# Recognition of RsfS by a nanobody

The target is ribosomal silencing factor RsfS from Ichthyocystis, or possibly one domain of it.

Target sequence: MDDLLHQLIINTLETHKAQDVVFLDTSSFSTIFDSMIVASVGNPRHVQALGRYLVEALRKDKYQIVGVEGEGDGNWILIDAGVTIIHIMLTEVREYYAIEELWNKSPGSSRK

Starting nanobody (VHH) sequence: EVQLVESGGGLVQAGGSLRLSCVASGINYRLKVAAWYRQPPGNERDWVATIVSQRRNYADSVKGRFTVSRDNAKNTLYLQMNSLEPEDTATYYCWDIARGIWGQGTLVTVSS

Predicted structure:
Amino acid sequence: MDDLLHQLIINTLETHKAQDVVFLDTSSFSTIFDSMIVASVGNPRHVQALGRYLVEALRKDKYQIVGVEGEGDGNWILIDAGVTIIHIMLTEVREYYAIEELWNKSPGSSRK
Amino acid sequence: EVQLVESGGGLVQAGGSLRLSCVASGINYRLKVAAWYRQPPGNERDWVATIVSQRRNYADSVKGRFTVSRDNAKNTLYLQMNSLEPEDTATYYCWDIARGIWGQGTLVTVSS
């Protein structure tokens, strides 16, 4: 995994006031990507703006962008950078995730 | 609350086809990074297919026979299964990779 790519993504998100930026190593799940980075912001226009800033930063440094989803809805943008998937989420949407993830970690059937 | 509900399973003869659906529900929830897994009787869950953005990847055992797709307007993930074989008999699960949650499963039985 490219540490420079992760640093660029995280730095861009934090510079533009994203909250609770989290790195997840997903390489052990036999998927077509190795990591996810998740961040949240407080309003839909900020979600959209942060998505644009991150796409711009990735292109400036000549990183691949395979796809972008959700640009227009302001709730949840996914940026597919190949080896890393970035999720920019409205805080309320992300809080729903965190509750479910915590419960799933307690039983023997959950993913960590 | 987020729920993943699979449907479309059933009894089918070898050589036949089935289309499985996974409907995701929840406030502001989108199924963006998802996979199909299957659990044959008496065995562990095996990866079948992954979809993210425009990319799709398949287990070698199903390549050319199965197609994963997504309808974002309906928040639904599909698995089209063609040329079914008895070894495809399993409970099929939809998995939200980002949240680490599973659906309840839908049983597919392929008779010889």

Residues are numbered sequentially along each chain, not by an antibody scheme. The site on the target combines a hydrophobic patch (Ile32, Phe33, Leu78, Ile85), two acidic strand residues (Glu69, Asp80) and an aromatic region (Trp76, Tyr96, Tyr97). The nanobody's CDR2 loop covers the patch and the acids, while CDR1 and CDR3 reach the aromatic region.

All structures and binding outcomes here come from computation, not measurement. Each variant makes changes to the parent, the best binder up to that point.

## p.Tyr29Phe/p.Val33Tyr

In CDR1, Tyr29 rests against target Tyr97, and Val33 against target Phe33. The variant underperforms the starting design in silico and is dropped. It has no reliable pose, so crowding by the larger residue 33 is only a possibility.

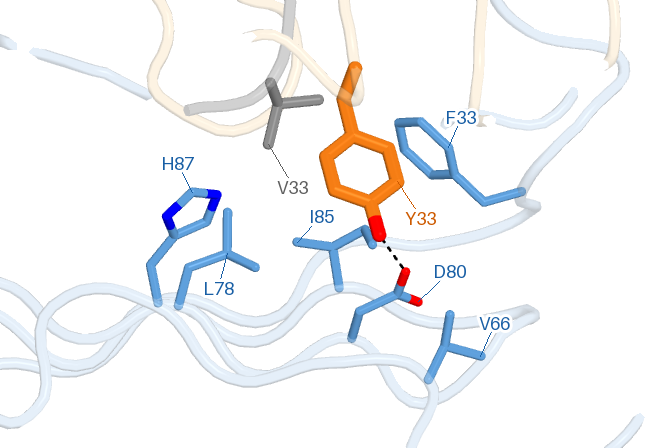
The p.Val33Tyr change near target Phe33 and Leu78, with the old side chain gray, the new one orange and target residues blue. Here and below, any dashes link polar atoms that lie close in one sampled model; a bond that most other predictions lack is treated as absent in the text.

## p.Arg99Lys

Arg99 in CDR3 lies against target Tyr97 and hydrogen-bonds to its backbone. Lysine outperforms arginine in silico and is carried forward. It keeps the same charge and interactions, so the contacts do not explain the gain.

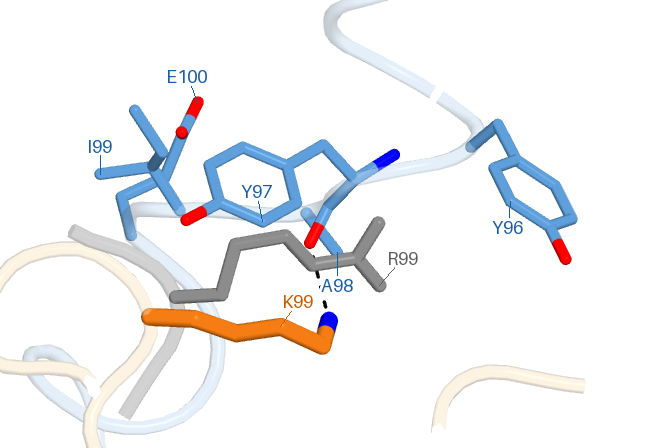
The p.Arg99Lys change beside target Tyr96, Tyr97 and Glu100.

## p.Gly26Met/p.Ser53Tyr

Gly26 in CDR1 grazes target Tyr96, while Ser53 in CDR2 touches target Gly67 and hydrogen-bonds to Asp80. In silico the pair underperforms, and the parent stays. Methionine meets target Tyr96 and tyrosine covers target Gly67 through Glu69, but the Asp80 bond disappears and binder Arg55 loses target Ile32. The large ring may disturb the seating of CDR2.

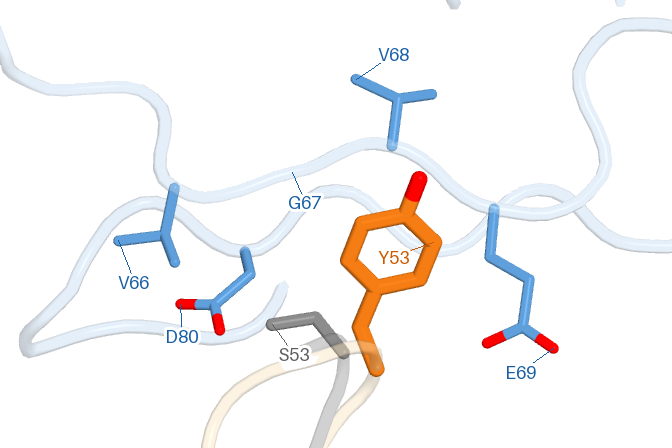
The p.Ser53Tyr change near target Gly67, Glu69 and Asp80.

## p.Tyr29Phe/p.Ser53Thr

Binder Tyr29, against target Tyr97, again loses its hydroxyl, while Ser53, bonded to target Asp80, gains a methyl group. This variant outperforms the parent in silico and replaces it. In a shifted pose, both interactions survive and threonine also touches target Glu69, plausibly adding packing without sacrificing the hydroxyl. Since phenylalanine is acceptable here, p.Val33Tyr is the likelier liability in the first variant.

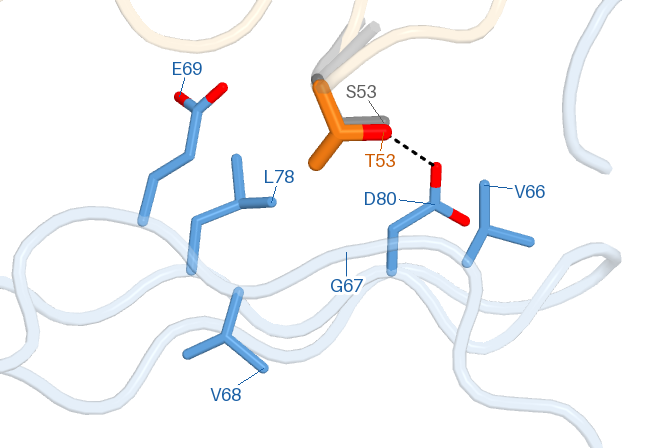
The p.Ser53Thr change among target Gly67, Glu69 and Asp80.

## p.Phe29Leu/p.Gln54Trp

Binder Phe29 contacts target Tyr97, and Gln54 in CDR2 hydrogen-bonds to the backbone of target Val66. The combination underperforms in silico and is set aside. Leucine finds no lasting partner, and tryptophan lies over target Val66 and Gly67 without the hydrogen bond. Either loss could be responsible.

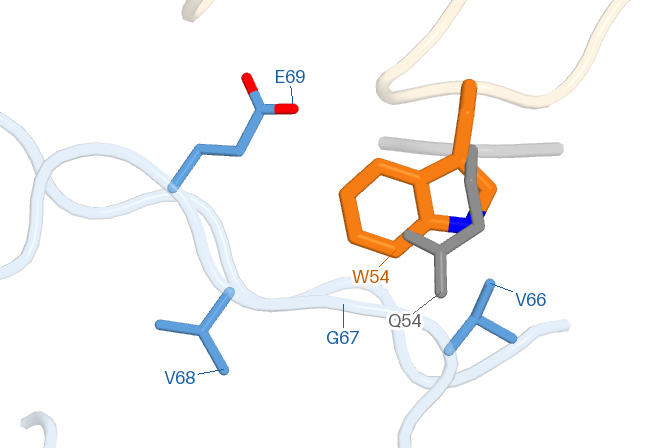
The p.Gln54Trp change beside target Val66 and Gly67.

## p.Leu31Glu/p.Arg55Lys

Leu31 in CDR1 brushes target Glu69. Arg55 in CDR2 forms a salt bridge with target Asp80 and hydrogen-bonds to the backbones of Ile32 and Gly82. The variant underperforms severely in silico and is discarded, yielding no dependable pose. Lysine probably cannot reproduce arginine's spread of hydrogen bonds, and the new glutamate may repel target Glu69.

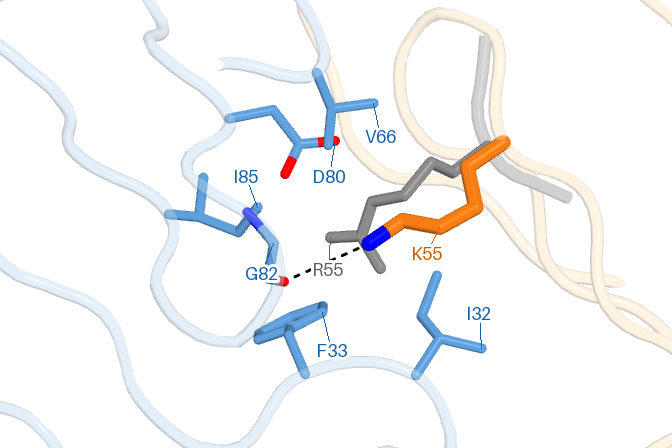
The p.Arg55Lys change near target Ile32, Asp80 and Gly82.

## p.Lys32Tyr/p.Thr53Leu

Lys32 in CDR1 runs along target Trp76 and Leu78, and binder Thr53 hydrogen-bonds to target Asp80. Together the changes underperform in silico, so neither is kept. Tyrosine adds a bond to the backbone of target Trp76, but leucine gives up Asp80. A purely nonpolar side chain between two target acids may cost more than the added bond returns.

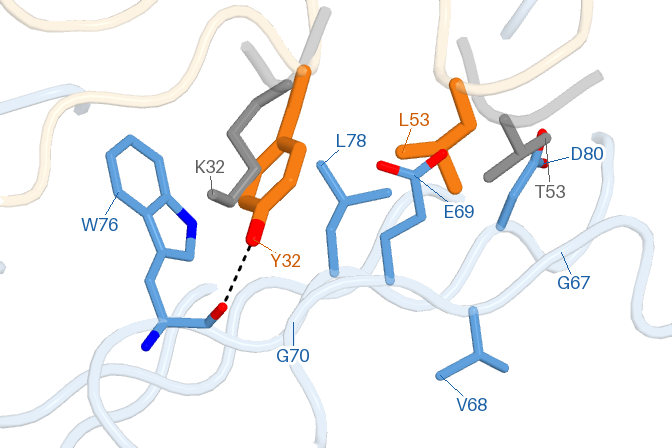
The p.Lys32Tyr/p.Thr53Leu changes near target Glu69, Trp76, Leu78 and Asp80.

## p.Asn28Val/p.Val52Trp

Asn28 in CDR1 only skims target Asn75 and Tyr97, whereas Val52 in CDR2 sits against target Ile32 and Leu78. By a wide margin, the variant underperforms in silico, and the parent stands. No trustworthy pose emerges; tryptophan may be too large for the space over the hydrophobic patch.

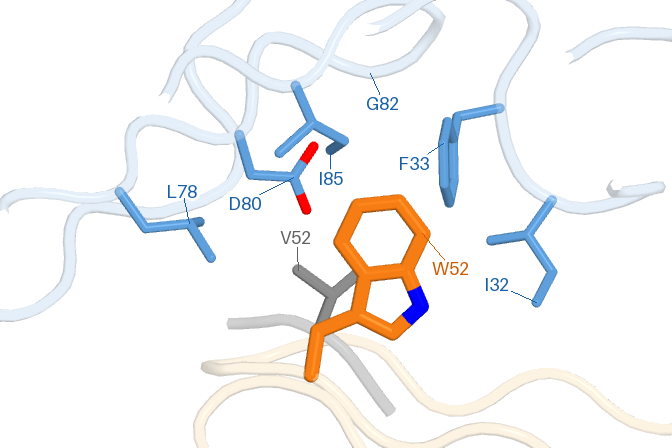
The p.Val52Trp change among target Ile32, Phe33 and Leu78.

## p.Lys99Leu

In the current parent, binder Lys99 has no persistent target contact. Leucine greatly underperforms it in silico and is not adopted. The pose moves, with leucine touching target Tyr97 and binder Ala98 losing it. A charged side chain here may help position CDR3, though the contacts scarcely explain so large a drop.

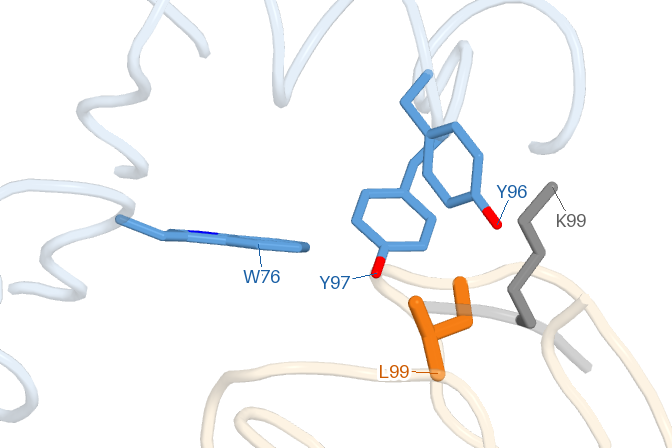
The p.Lys99Leu change near target Trp76, Tyr96 and Tyr97.

## p.Arg55Phe/p.Arg56Ser/p.Ala98Asn

Binder Arg55 links target Asp80, Ile32 and Gly82, its neighbour Arg56 grazes target Ile32, and Ala98 in CDR3 touches target Trp76 and Tyr97. The variant underperforms heavily in silico and is dropped. It cannot be placed with confidence. Loss of the Arg55 network is a likely cause, although the other changes may contribute.

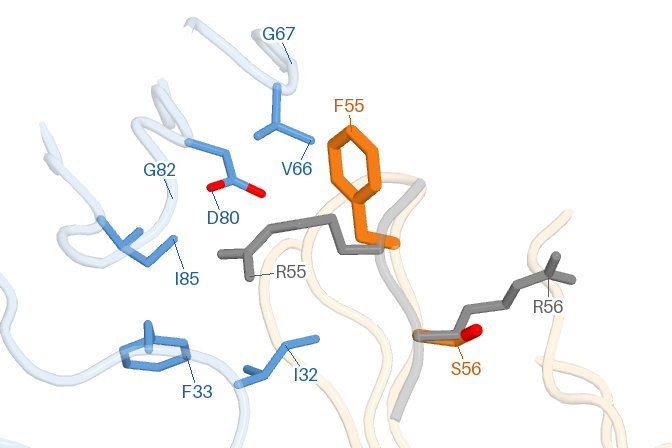
The p.Arg55Phe/p.Arg56Ser changes, superimposed on the parent's pose, near target Ile32, Asp80 and Gly82.

## p.Ile27Thr/p.Arg30Gly/p.Ala98Leu

In CDR1, Ile27 brushes target Tyr97 and Arg30 has no stable partner; binder Ala98 touches target Trp76 and Tyr97. In silico this variant outperforms the parent and succeeds it. The pose shifts, and leucine nestles among target Met36, Trp76, His87, Tyr97 and Ile99, its backbone hydrogen-bonding to Trp103. Filling this largely hydrophobic pocket is a plausible benefit. The credit is uncertain, however, since Thr27 now packs against target Tyr97, Gly30 skims it, and binder Lys32 gains a salt bridge to target Glu69.

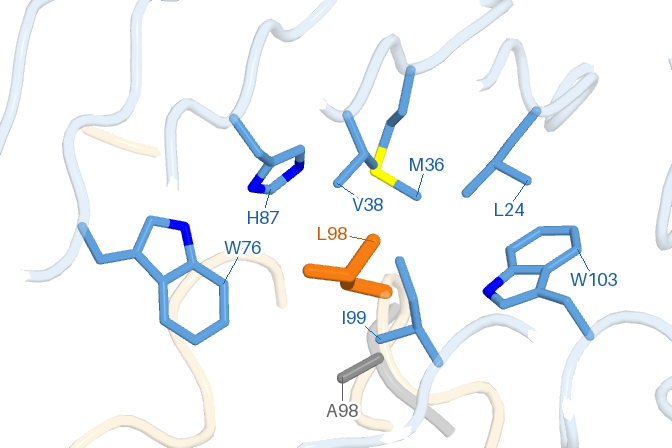
The p.Ala98Leu change among target Met36, Trp76, His87 and Trp103, with the earlier binder superimposed on the variant's pose.

## p.Phe29Pro/p.Thr50Asn

Binder Phe29 now lies against target Asn75, Trp76 and Val93, and Thr50 in CDR2 against target Ile32. The pair underperforms in silico and is left behind. Asparagine retains the Ile32 contact, but proline only grazes target Tyr97, suggesting that lost aromatic packing is the main cost.

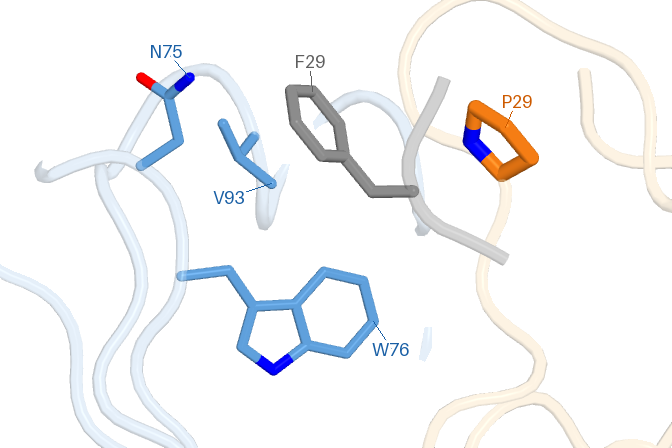
The p.Phe29Pro change beside target Asn75, Trp76 and Val93.

## p.Asn57Lys

Asn57 in CDR2 leans on target Ile32. The variant roughly matches the parent in silico, and asparagine stays. Lysine makes the same contact, and its charge appears to find no partner.

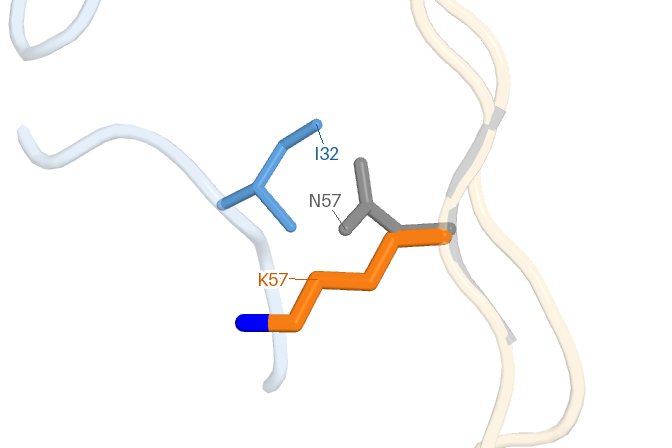
The p.Asn57Lys change beside target Ile32.

## p.Thr53Arg

Binder Thr53 touches target Gly67 and Leu78 and hydrogen-bonds to Asp80. Arginine performs about equally in silico and is not carried forward. It contacts target Gly67, Glu69 and Leu78 without the Asp80 bond, so that bond is dispensable. Positive charge near the two acids may compensate, although no salt bridge appears.

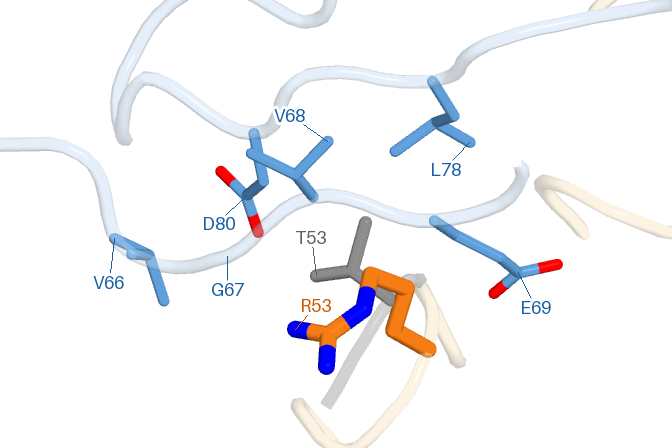
The p.Thr53Arg change near target Glu69, Leu78 and Asp80.

## p.Phe29Trp/p.Ala34Met

In CDR1, Phe29 contacts target Asn75, Trp76 and Val93, while Ala34 makes no sustained target contact. The variant outperforms in silico and becomes the parent. Tryptophan keeps those partners and adds target Tyr96 and Tyr97, so its broader ring probably supplies the gain. Methionine has no regular target partner but could act indirectly.

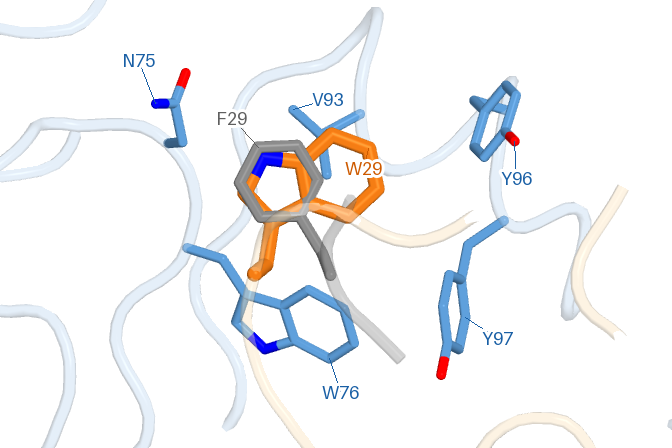
The p.Phe29Trp change among target Trp76, Val93, Tyr96 and Tyr97.

## p.Lys32Gln/p.Asn57Phe/p.Leu98Ile

Binder Lys32 lies along target Trp76 and Leu78, binder Asn57 hydrogen-bonds to target Thr31, and binder Leu98 occupies the pocket. A large underperformance follows in silico, and the parent is retained. With no credible pose, the cause is unresolved; isoleucine's branching near the backbone may suit the pocket poorly, or either other change may disrupt its own contacts.

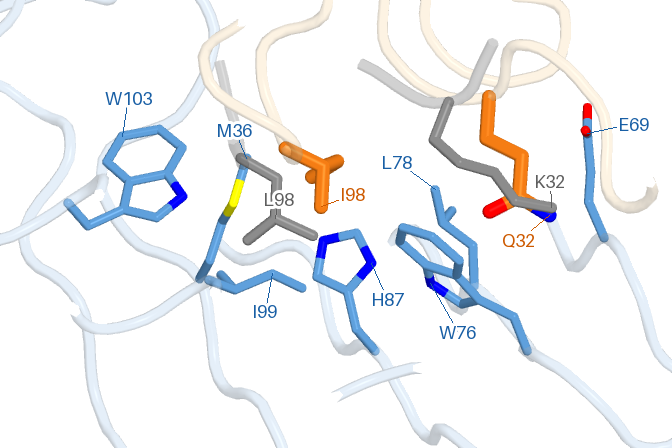
The p.Lys32Gln/p.Leu98Ile changes near target Met36, Trp76, Leu78 and His87.

## p.Val52Thr/p.Arg55Glu

Binder Val52 touches target Phe33 and Leu78, and binder Arg55 pairs with target Asp80. This variant underperforms sharply in silico and is discarded, again without a reliable pose. Glutamate would be expected to repel Asp80, while threonine brings a hydroxyl to a nonpolar surface.

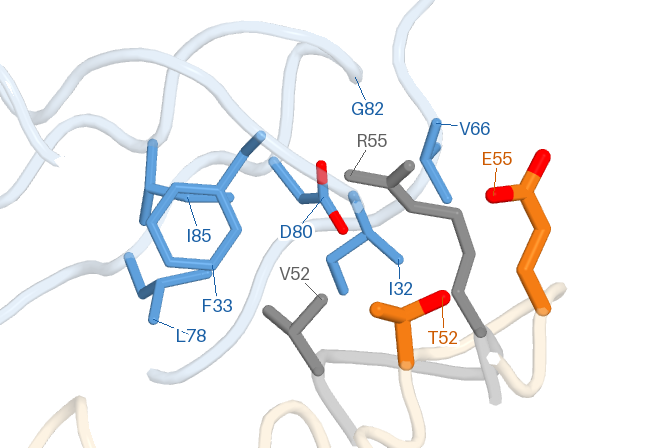
The p.Val52Thr/p.Arg55Glu changes near target Phe33, Leu78 and Asp80.

## p.Thr50Lys

Binder Thr50 rests against target Ile32. Lysine substantially underperforms it in silico, leaving the parent unchanged. The new side chain only brushes target Thr31, and binder Trp47, Val52 and Thr53 each lose an interaction. A long, charged residue seems to unsettle the fit against this largely hydrophobic target loop.

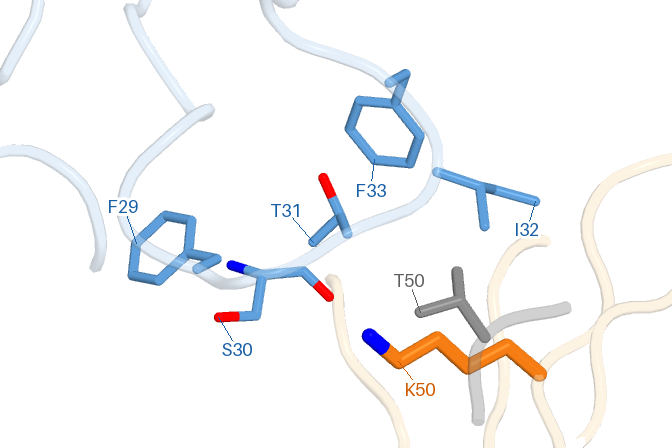
The p.Thr50Lys change beside target Thr31, Ile32 and Phe33.

## The resulting design

The best design carries p.Ile27Thr/p.Tyr29Trp/p.Arg30Gly/p.Ala34Met/p.Ser53Thr/p.Ala98Leu/p.Arg99Lys. It far outperforms the starting nanobody in silico, and its interface is predicted with confidence.

Final sequence: EVQLVESGGGLVQAGGSLRLSCVASGTNWGLKVMAWYRQPPGNERDWVATIVTQRRNYADSVKGRFTVSRDNAKNTLYLQMNSLEPEDTATYYCWDILKGIWGQGTLVTVSS

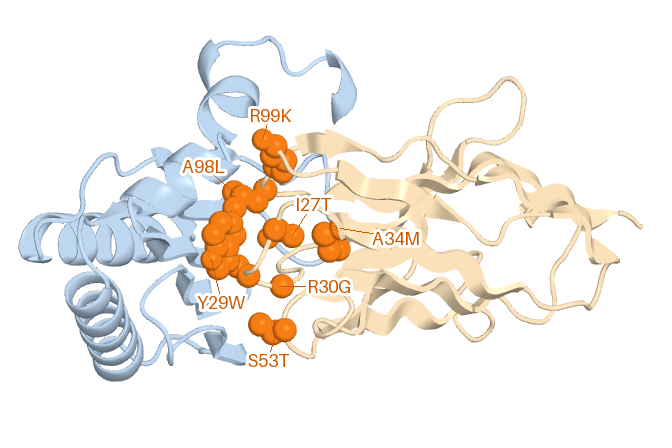
The final complex, with the target pale blue, the binder pale orange and side chains that differ from the start as orange spheres.

## What RsfS asks of a binder

In CDR2, the predictions favor arginine at position 55, where it engages target Asp80 and the backbones of Ile32 and Gly82. Every variant replacing it falls far behind, though each also carries other changes. Nearby, they favor compact residues against the hydrophobic patch, as with binder Thr50 and Val52, and a polar residue at 53 facing the target's acids, with threonine and arginine about equal.

Across the aromatic region, the favored designs have a broad ring at binder position 29, leucine at 98 in the pocket beside target Met36 and His87, and lysine at 99. Only the last of these preferences is isolated by single changes.

The predictions argue most directly against lysine at binder position 50 and leucine at 99. More tentatively, from combined changes, they discourage large rings at 33 and 52, bulky hydrophobic residues at 53, and removal of the ring at 29.